# Design review: a nanobody against a YCII-related protein

The target is a YCII-related domain-containing protein from Hyphomicrobiales.

Target sequence: MLIVRLAYNAPGKENERAQNLAAHSAHLRSGMAKLLQSGPIYAADGERVGALIVFDAQDFAEVEAFSAADPFVSSGVYNEVRLMRWEKTIG

Starting nanobody, numbered sequentially along the chain: QVQLQESGGGLVQAGGSLRLSCAGSGRTDDIQVVAWFRQAPGKEREFVSSIVFFNDYLVYRDSVKGRFTIARDNAANAVYLQMNSLKPEDTAVYYCAAIRKLTGERYWGQGTQVTVSS

Computed backbone of the complex, before any changes:
């Protein structure tokens, strides 16, 4: 199934982001989950507000495990994470 | 540079229990996650359970919640999967995997067979 993670940045976490960026990037490449698409998301004013990932996963638990191990989640760079099943009807 | 060895598999009657062990050796100092997976014949490998070492955050596949418990033993450099109330559908080869924080490199064990007879 396709599962979407929306992750939103906490304010004032620039240092934590810098310290964890390499580990976060490595986690995304680890193969712990199958990422189909990943990228930053922006507000209408151009502010980078978080990231979106589309997973090909067997269930929500697989994506929850990936997200719990994400250095940006554990360090507090992300302060909100939403997991949703997504059905691709066009594309 | 991480070696993982599963043990504790075997044949058990339905309703029985087994404890799997995932023992690590080598450079394990920055492992962030250990997870259990299983693969039954003719099926895809599926996630079972995980533990995040930073905060001991636990995740379980829905079908094993309340029956399986994952736990860490730092002194033994091992992670255990206690499997209670086993069902025939739990029959599979069980693999542990470890993920290094700084590189994202993933290591696999060789697997241990669990067979649950009715």
């Amino acid at each position: 199934m396709l599962i979407v993670r929306l992750a939103y940045n906490a304010p004032g976490k620039e240092n934590e982001r810098a310290q964890n960026l390499a580990a976060h990037s490595a986690h995304l490449r680890s193969g712990m989950a199958k990422l189909l698409q990943s990228g930053p998301i922006y507000a209408a004013d151009g502010e980078r507000v978080g990231a979106l990932i589309v997973f090909d996963a067997q269930d929500f638990a697989e994506v929850e495990a990936f997200s719990a191990a994400d250095p940006f989640v554990s360090s507090g760079v992300y302060n909100e994470v939403r997991l949703m099943r997504w059905e691709k009807t066009i594309g | 540079q991480v070696q993982l060895q599963e043990s504790g598999g075997g044949l058990v009657q339905a309703g029985g229990s087994l404890r799997l062990s995932c023992a690590g050796s080598g450079r394990t100092d920055d492992i962030q996650v250990v997870a259990w997976f299983r693969q039954a014949p003719g099926k895809e490998r599926e996630f079972v359970s995980s533990i995040v070492f930073f905060n001991d955050y636990l995740v379980y596949r829905d079908s094993v919640k309340g029956r399986f418990t994952i736990a860490r033993d730092n002194a033994a450099n091992a992670v255990y999967l206690q499997m209670n109330s086993l069902k025939p559908e739990d029959t599979a080869v069980y693999y542990c995997a470890a993920i290094r924080k700084l590189t994202g490199e993933r290591y696999w064990g060789q697997g241990t067979q669990v067979t649950v007879s009715s």

All structures and binding outcomes here are computed predictions, not measurements.

## CDR3 and the target's S30–M32 stretch

The first variant makes two CDR3 replacements, L102→D and R106→I, and is far superior to the starting design by the score. It becomes the parent, the design on which further variants are built. Binder R106 lies against target G31 and hydrogen-bonds to its backbone, whereas I106 gives up that bond and rests on target S30 and G31. A compact hydrophobic group may suit these small residues better than a long charged one. Binder position 102 only grazes the target before and after, and the gain cannot be assigned to either replacement alone.

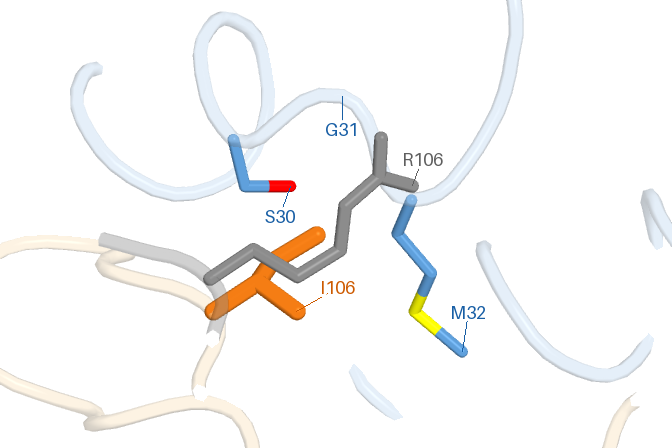
R106→I beside target S30, G31 and M32, with the old side chain gray, the new one orange and the target's residues blue. Here and below, any dashes link polar atoms that lie close in one sampled model; the description keeps to bonds found in a majority of the models.

Combining F54→L in CDR2 with I106→G in CDR3 is predicted to be harmful, so the parent stays. Leucine keeps the contact that phenylalanine makes with target S74, and binder Q32 gains one with target P71. Glycine, with no side chain, loses the packing on target S30 and G31, which is the more visible of the possible causes.

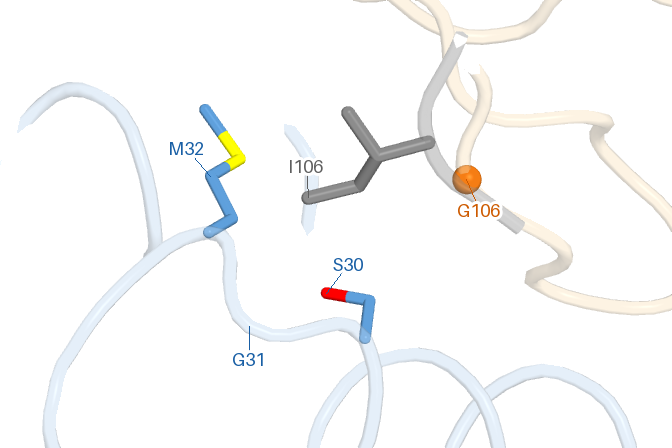
I106→G beside target S30, G31 and M32.

## CDR1, CDR2 and the target's helices

F54→L together with Y57→V, both in CDR2, gives a variant far inferior to the parent by the score. Binder Y57 hydrogen-bonds to target E64 and lies across target E64 and A68. Valine has neither the hydroxyl nor the reach, and in a shifted pose it meets target S74 instead. Binder L54 has no stable contact, and binder V59 loses target A61. The tyrosine may help hold CDR2 in register along this helix.

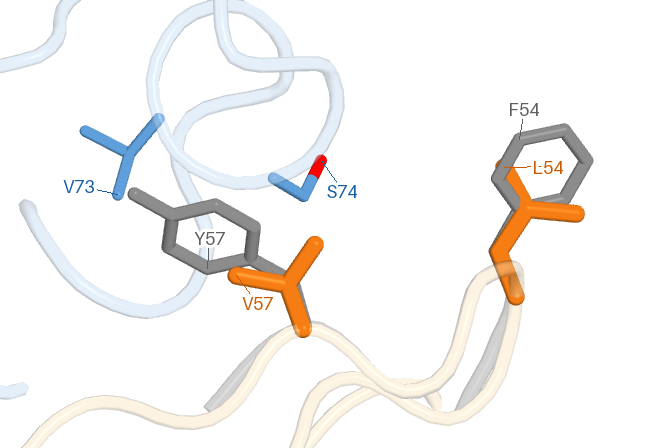
Y57→V and F54→L near target V73 and S74, with the parent overlaid on the new pose.

Q32→R in CDR1 and Y57→R in CDR2 are together predicted to be severely damaging, and neither is kept. In the parent, these positions hydrogen-bond to target H27 and E64, respectively. The variant cannot be placed reliably on the target, so its contacts are unknown. Arginine might seem a natural partner for target E64, but its flexible chain may be a poor substitute for a ring lying on the helix.

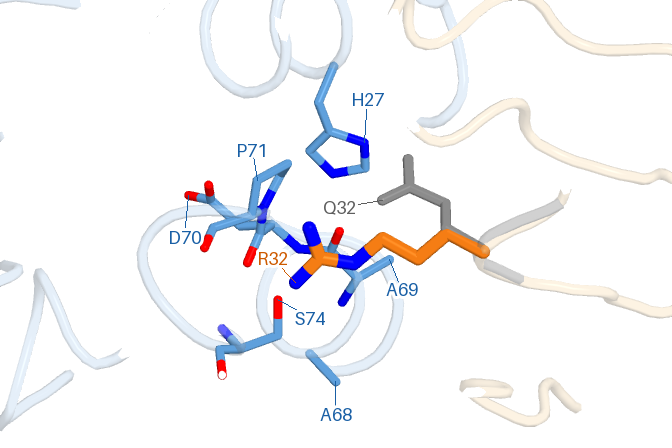
Q32→R, overlaid on the parent's pose, near target H27, A69, P71 and S74.

The next variant carries Q32→N in CDR1 and F54→V in CDR2. The pair is predicted to be advantageous and is carried forward in the new parent. The shorter amide at binder position 32 loses the hydrogen bond to target H27 and only brushes target A69. Valine just reaches target S74, where phenylalanine packs, and binder V33 loses its contact with target M32. These losses do not explain the improvement, but they suggest that the bond and the ring are both dispensable.

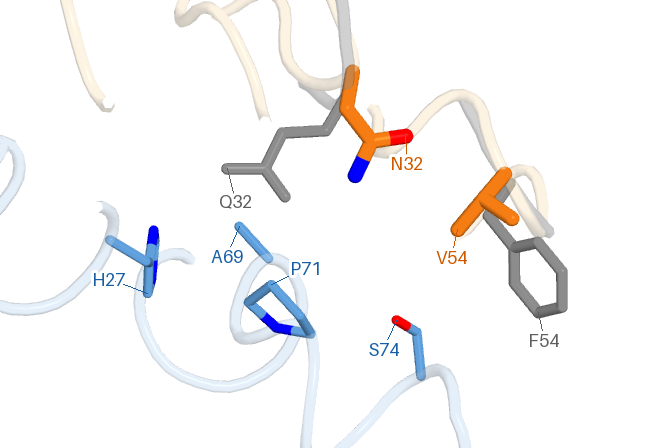
Q32→N and F54→V with target H27, A69, P71 and S74.

## CDR2 and CDR3 across the helical face

V54→N in CDR2 with G104→M in CDR3 is predicted to be very harmful, and the parent is retained. Binder V54 sits lightly against target S74, and binder G104 skims target A26 and S30. No trustworthy pose emerges for the variant. Glycine may allow a close approach or a backbone turn that methionine cannot, though the asparagine could also contribute.

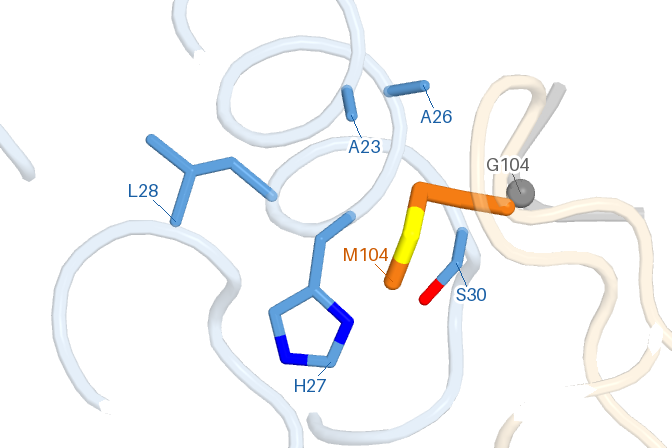
G104→M, overlaid on the parent's pose, near target A23, A26, H27 and S30.

With V54→T and Y57→R in CDR2, the design is far inferior to the parent by the score. Its placement is uncertain, leaving no evidence that arginine recovers the tyrosine's hold on target E64 and A68. Threonine is close to valine in shape and replaces only a faint contact with target S74. Suspicion therefore falls on Y57→R, now present in two poor variants, although neither isolates it.

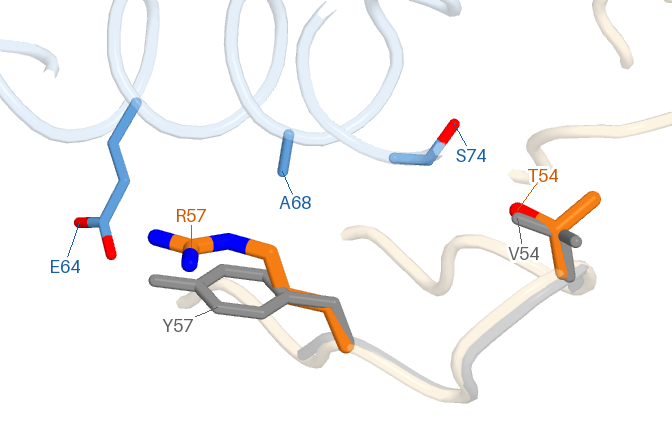
Y57→R and V54→T, overlaid on the parent's pose, with target E64, A68 and S74.

Pairing Y57→W in CDR2 with I99→L in CDR3 is predicted to be highly damaging, and the pair is dropped. The parent has Y57 on target E64 and A68 and I99 on target M32, while the variant finds no dependable binding position. Tryptophan is larger than tyrosine and lacks its hydroxyl, so an aromatic ring alone may not be enough. The altered branching at binder position 99 cannot be excluded from this variant alone.

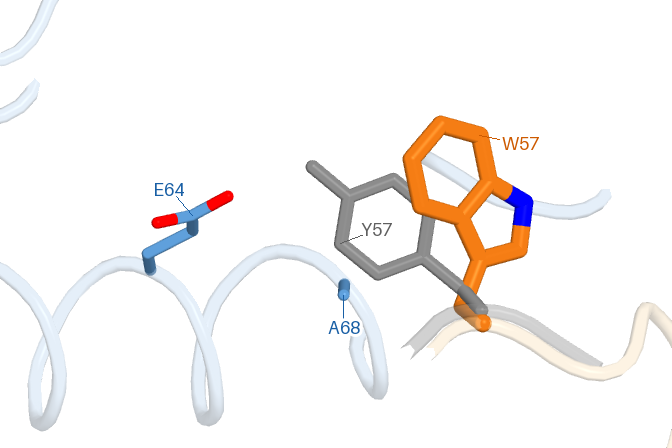
Y57→W, overlaid on the parent's pose, beside target E64 and A68.

The adjacent CDR3 replacements T103→A and G104→L leave the design far inferior by the score, and the parent stands. Both original residues lightly touch target A26, and the glycine also grazes target S30. The new complex is too uncertain to interpret. As with methionine, a bulky side chain at binder position 104 may crowd the helix, though the loss of the threonine could matter too.

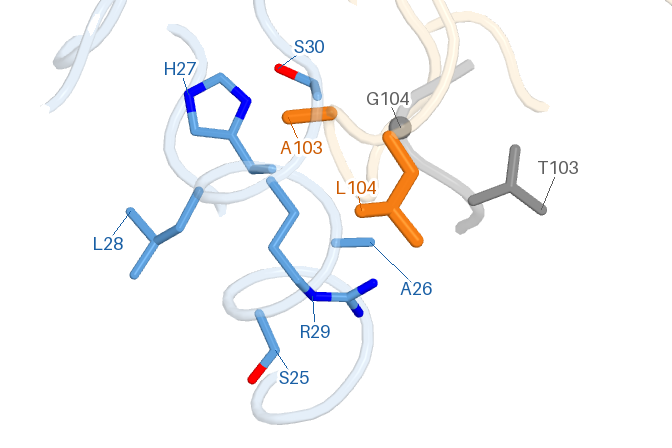
G104→L and T103→A, overlaid on the parent's pose, along target S25 to S30.

N55→L in CDR2 plus D102→L in CDR3 is predicted to be very harmful and is not adopted. Binder position 55 loses its faint contact with target S74, on which binder V54 now packs, and binder Y57 stops packing on target E64. The restored L102 only skims target A26. Both leucines appear to add hydrophobic surface with little to bury it against.

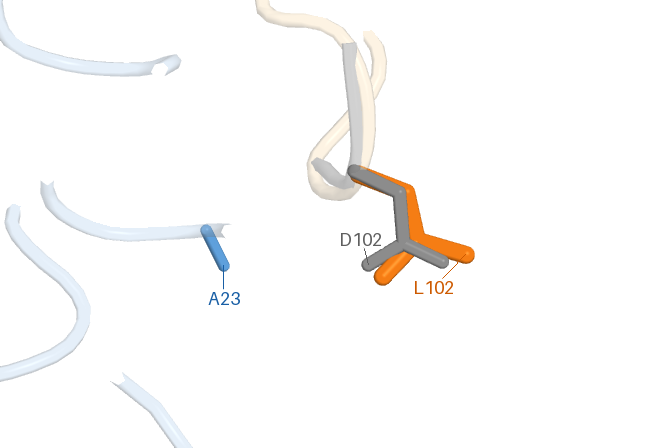
D102→L near target A23.

## CDR3 along the target's N20–M32 segment

A variant with D102→G and I106→Q in CDR3 is inferior to the parent by the score. Glycine keeps the aspartate's light touch on target A23 and A26. Binder I106 covers target S30, G31 and M32 in this parent, and glutamine exchanges that packing for hydrogen bonds to the backbone of S30 and G31. Polar groups must shed water to form such bonds, so the exchange may not pay.

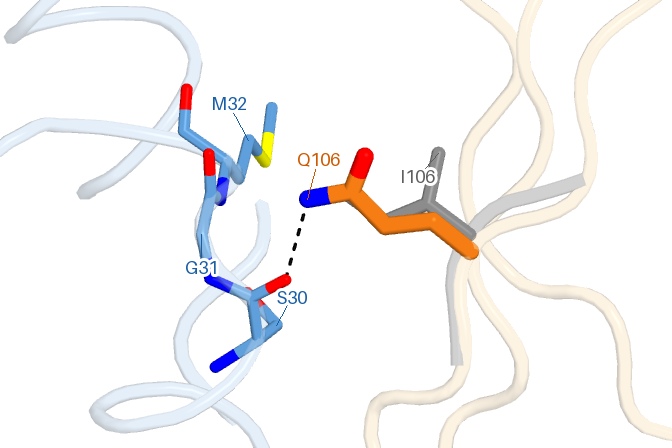
I106→Q beside target S30, G31 and M32.

On its own, D102→S in CDR3 is predicted to be helpful, and this variant becomes the parent. Aspartate grazes target A23 and A26, and serine grazes only A26, so the contacts do not account for the gain. A small, uncharged polar residue may simply sit more comfortably at the rim of the interface, between water and the target's alanines.

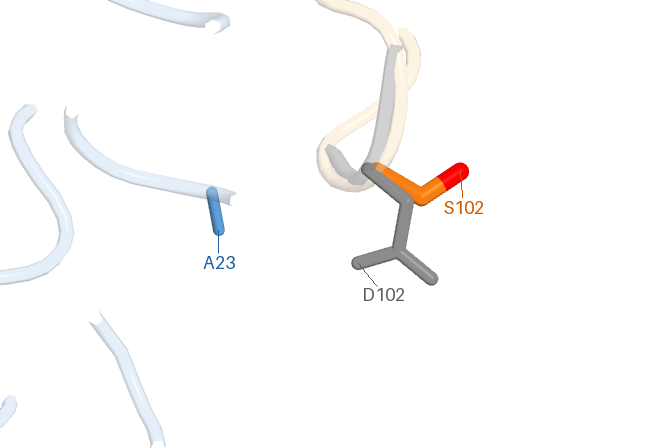
D102→S near target A23.

T103→H with G104→T, also in CDR3, is predicted to be damaging and is left behind. Where binder T103 just reaches target A26, histidine packs against target A26, H27, A69 and P71 and hydrogen-bonds to H27. However, binder K101 loses its packing on target A23 and P71, and binder T104 retains only a slight contact with target A26. The histidine may gain its contacts at the lysine's expense, or the loop may need its glycine.

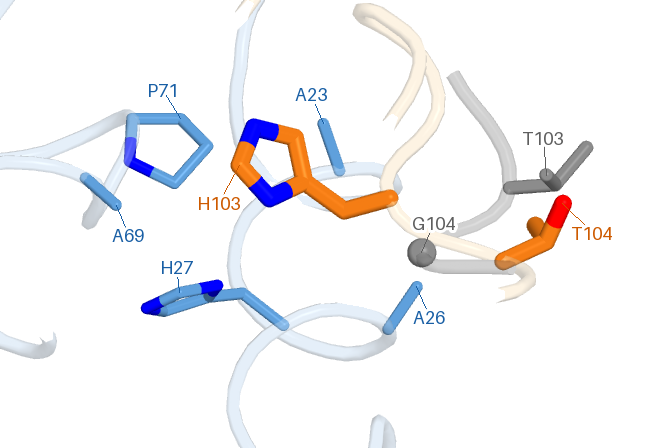
T103→H and G104→T among target A23, A26, H27, A69 and P71, with the parent overlaid on the new pose.

The CDR3 pair I99→L and K101→R is predicted to be tolerated, scoring about level with the parent, which is kept. Leucine trades packing on target M32 for glancing contacts with target H27, S30 and M32. Arginine stays on target A23, leaves P71 and adds a hydrogen bond to N20. The effects may be small or may cancel. This result also makes tryptophan the likelier culprit in the earlier pairing of Y57→W with I99→L.

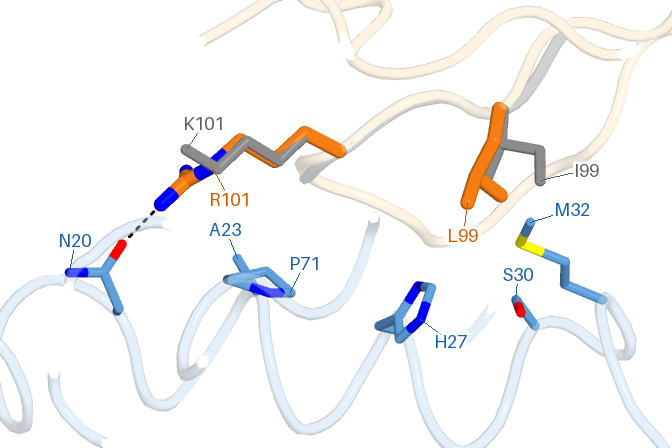
K101→R and I99→L with target N20, A23, H27, S30, M32 and P71.

## The target's E64 helix and G31–M32 loop

Y57→D in CDR2 and I99→P in CDR3 produce a design far inferior to the parent by the score. Aspartate loses both the hydrogen bond and the packing with target E64, whose negative charge may repel it, and scarcely reaches target A68. Proline keeps only a trace of contact with target M32 and may distort CDR3. The losses spread, with binder V52 leaving target A69 and binder K101 leaving target A23 and P71.

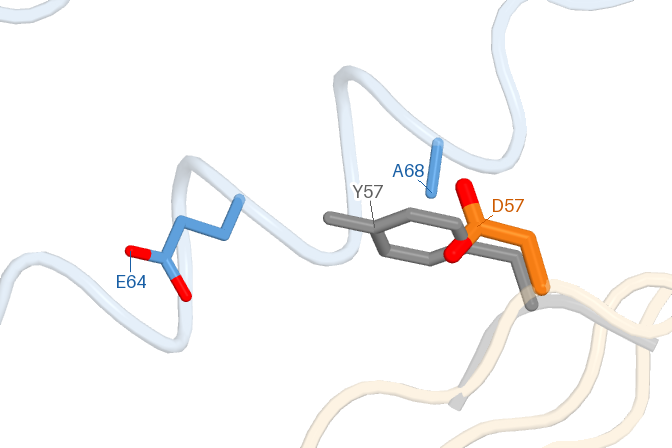
Y57→D beside target E64 and A68.

The single CDR3 replacement I106→N is predicted to be harmful, so isoleucine stays. Packing on target G31 and M32 gives way to a hydrogen bond with the backbone of target S30. This isolates a pattern that arginine and glutamine show only in paired replacements: the site appears to prefer nonpolar packing to hydrogen bonds with the target's backbone.

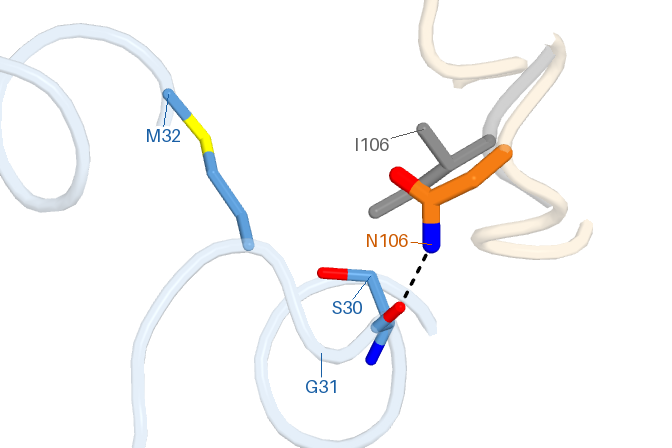
I106→N beside target S30, G31 and M32.

V54→M in CDR2 with G104→R in CDR3 is predicted to be severely damaging, and the parent is unchanged. The nanobody adopts a different pose, in which M54 has no lasting contact. Binder R104 leaves the glycine's place by target A26 and S30, lies against target K34, D56 and A57, and forms a salt bridge with target E62. These contacts belong to a poorer arrangement, perhaps adopted because arginine does not fit the original one.

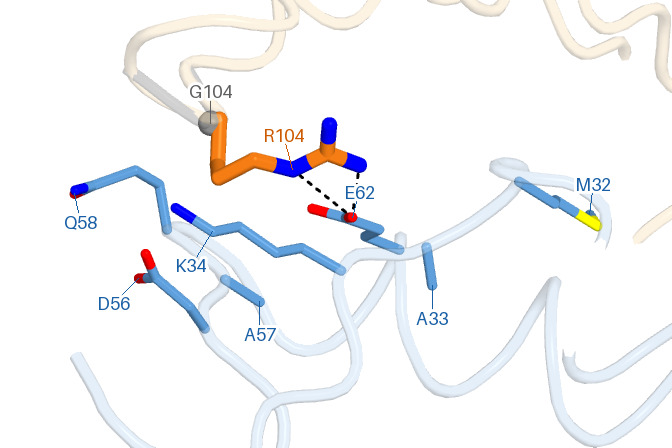
G104→R near target K34, D56, A57 and E62, with the parent overlaid on the new pose.

## The whole interface

The best design carries Q32→N, F54→V, L102→S (by way of aspartate) and R106→I. It is far superior to the starting nanobody by the score, and its interface is predicted with confidence.

Final sequence: QVQLQESGGGLVQAGGSLRLSCAGSGRTDDINVVAWFRQAPGKEREFVSSIVFVNDYLVYRDSVKGRFTIARDNAANAVYLQMNSLKPEDTAVYYCAAIRKSTGEIYWGQGTQVTVSS

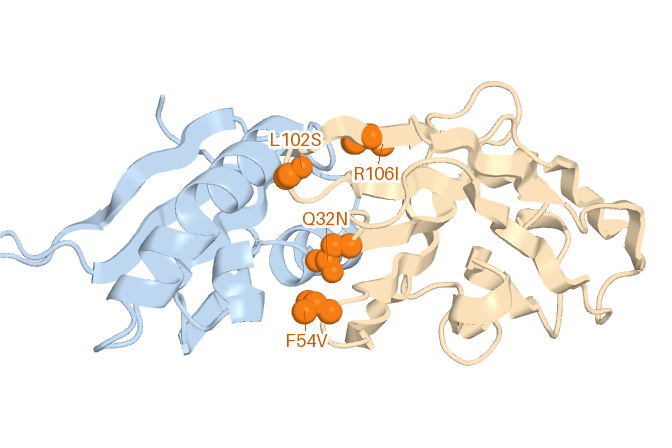
The final complex, with the target pale blue, the binder pale orange and side chains that differ from the start as orange spheres.

The predictions favor a binder that covers the target's alanine-rich helix with nonpolar and aromatic side chains. Framework F47 rests on target A61, E62 and A65, and binder V59 on target A61, E64 and A65. Binder V52 covers target A68 and A69, with binder V33 also on A69. Beside them, framework R61 forms a salt bridge with target D59, and framework R45 makes a backbone hydrogen bond to target Q58. None of these binder positions is varied, so their importance is inferred from contacts alone.

Among the varied binder positions, the predictions favor tyrosine at 57 for target E64 and A68, and glycine at 104, although every replacement of either comes with a second change. They favor hydrophobic isoleucine at 106 against target G31 and M32, an aliphatic residue at 99 near M32, and a long basic side chain at 101 over target A23. At the rim they lean toward modest side chains: serine at 102 and, as a pair, asparagine at 32 and valine at 54. They argue against replacing Y57, adding bulk at 104 or making 106 polar, even when the change brings a new hydrogen bond or salt bridge.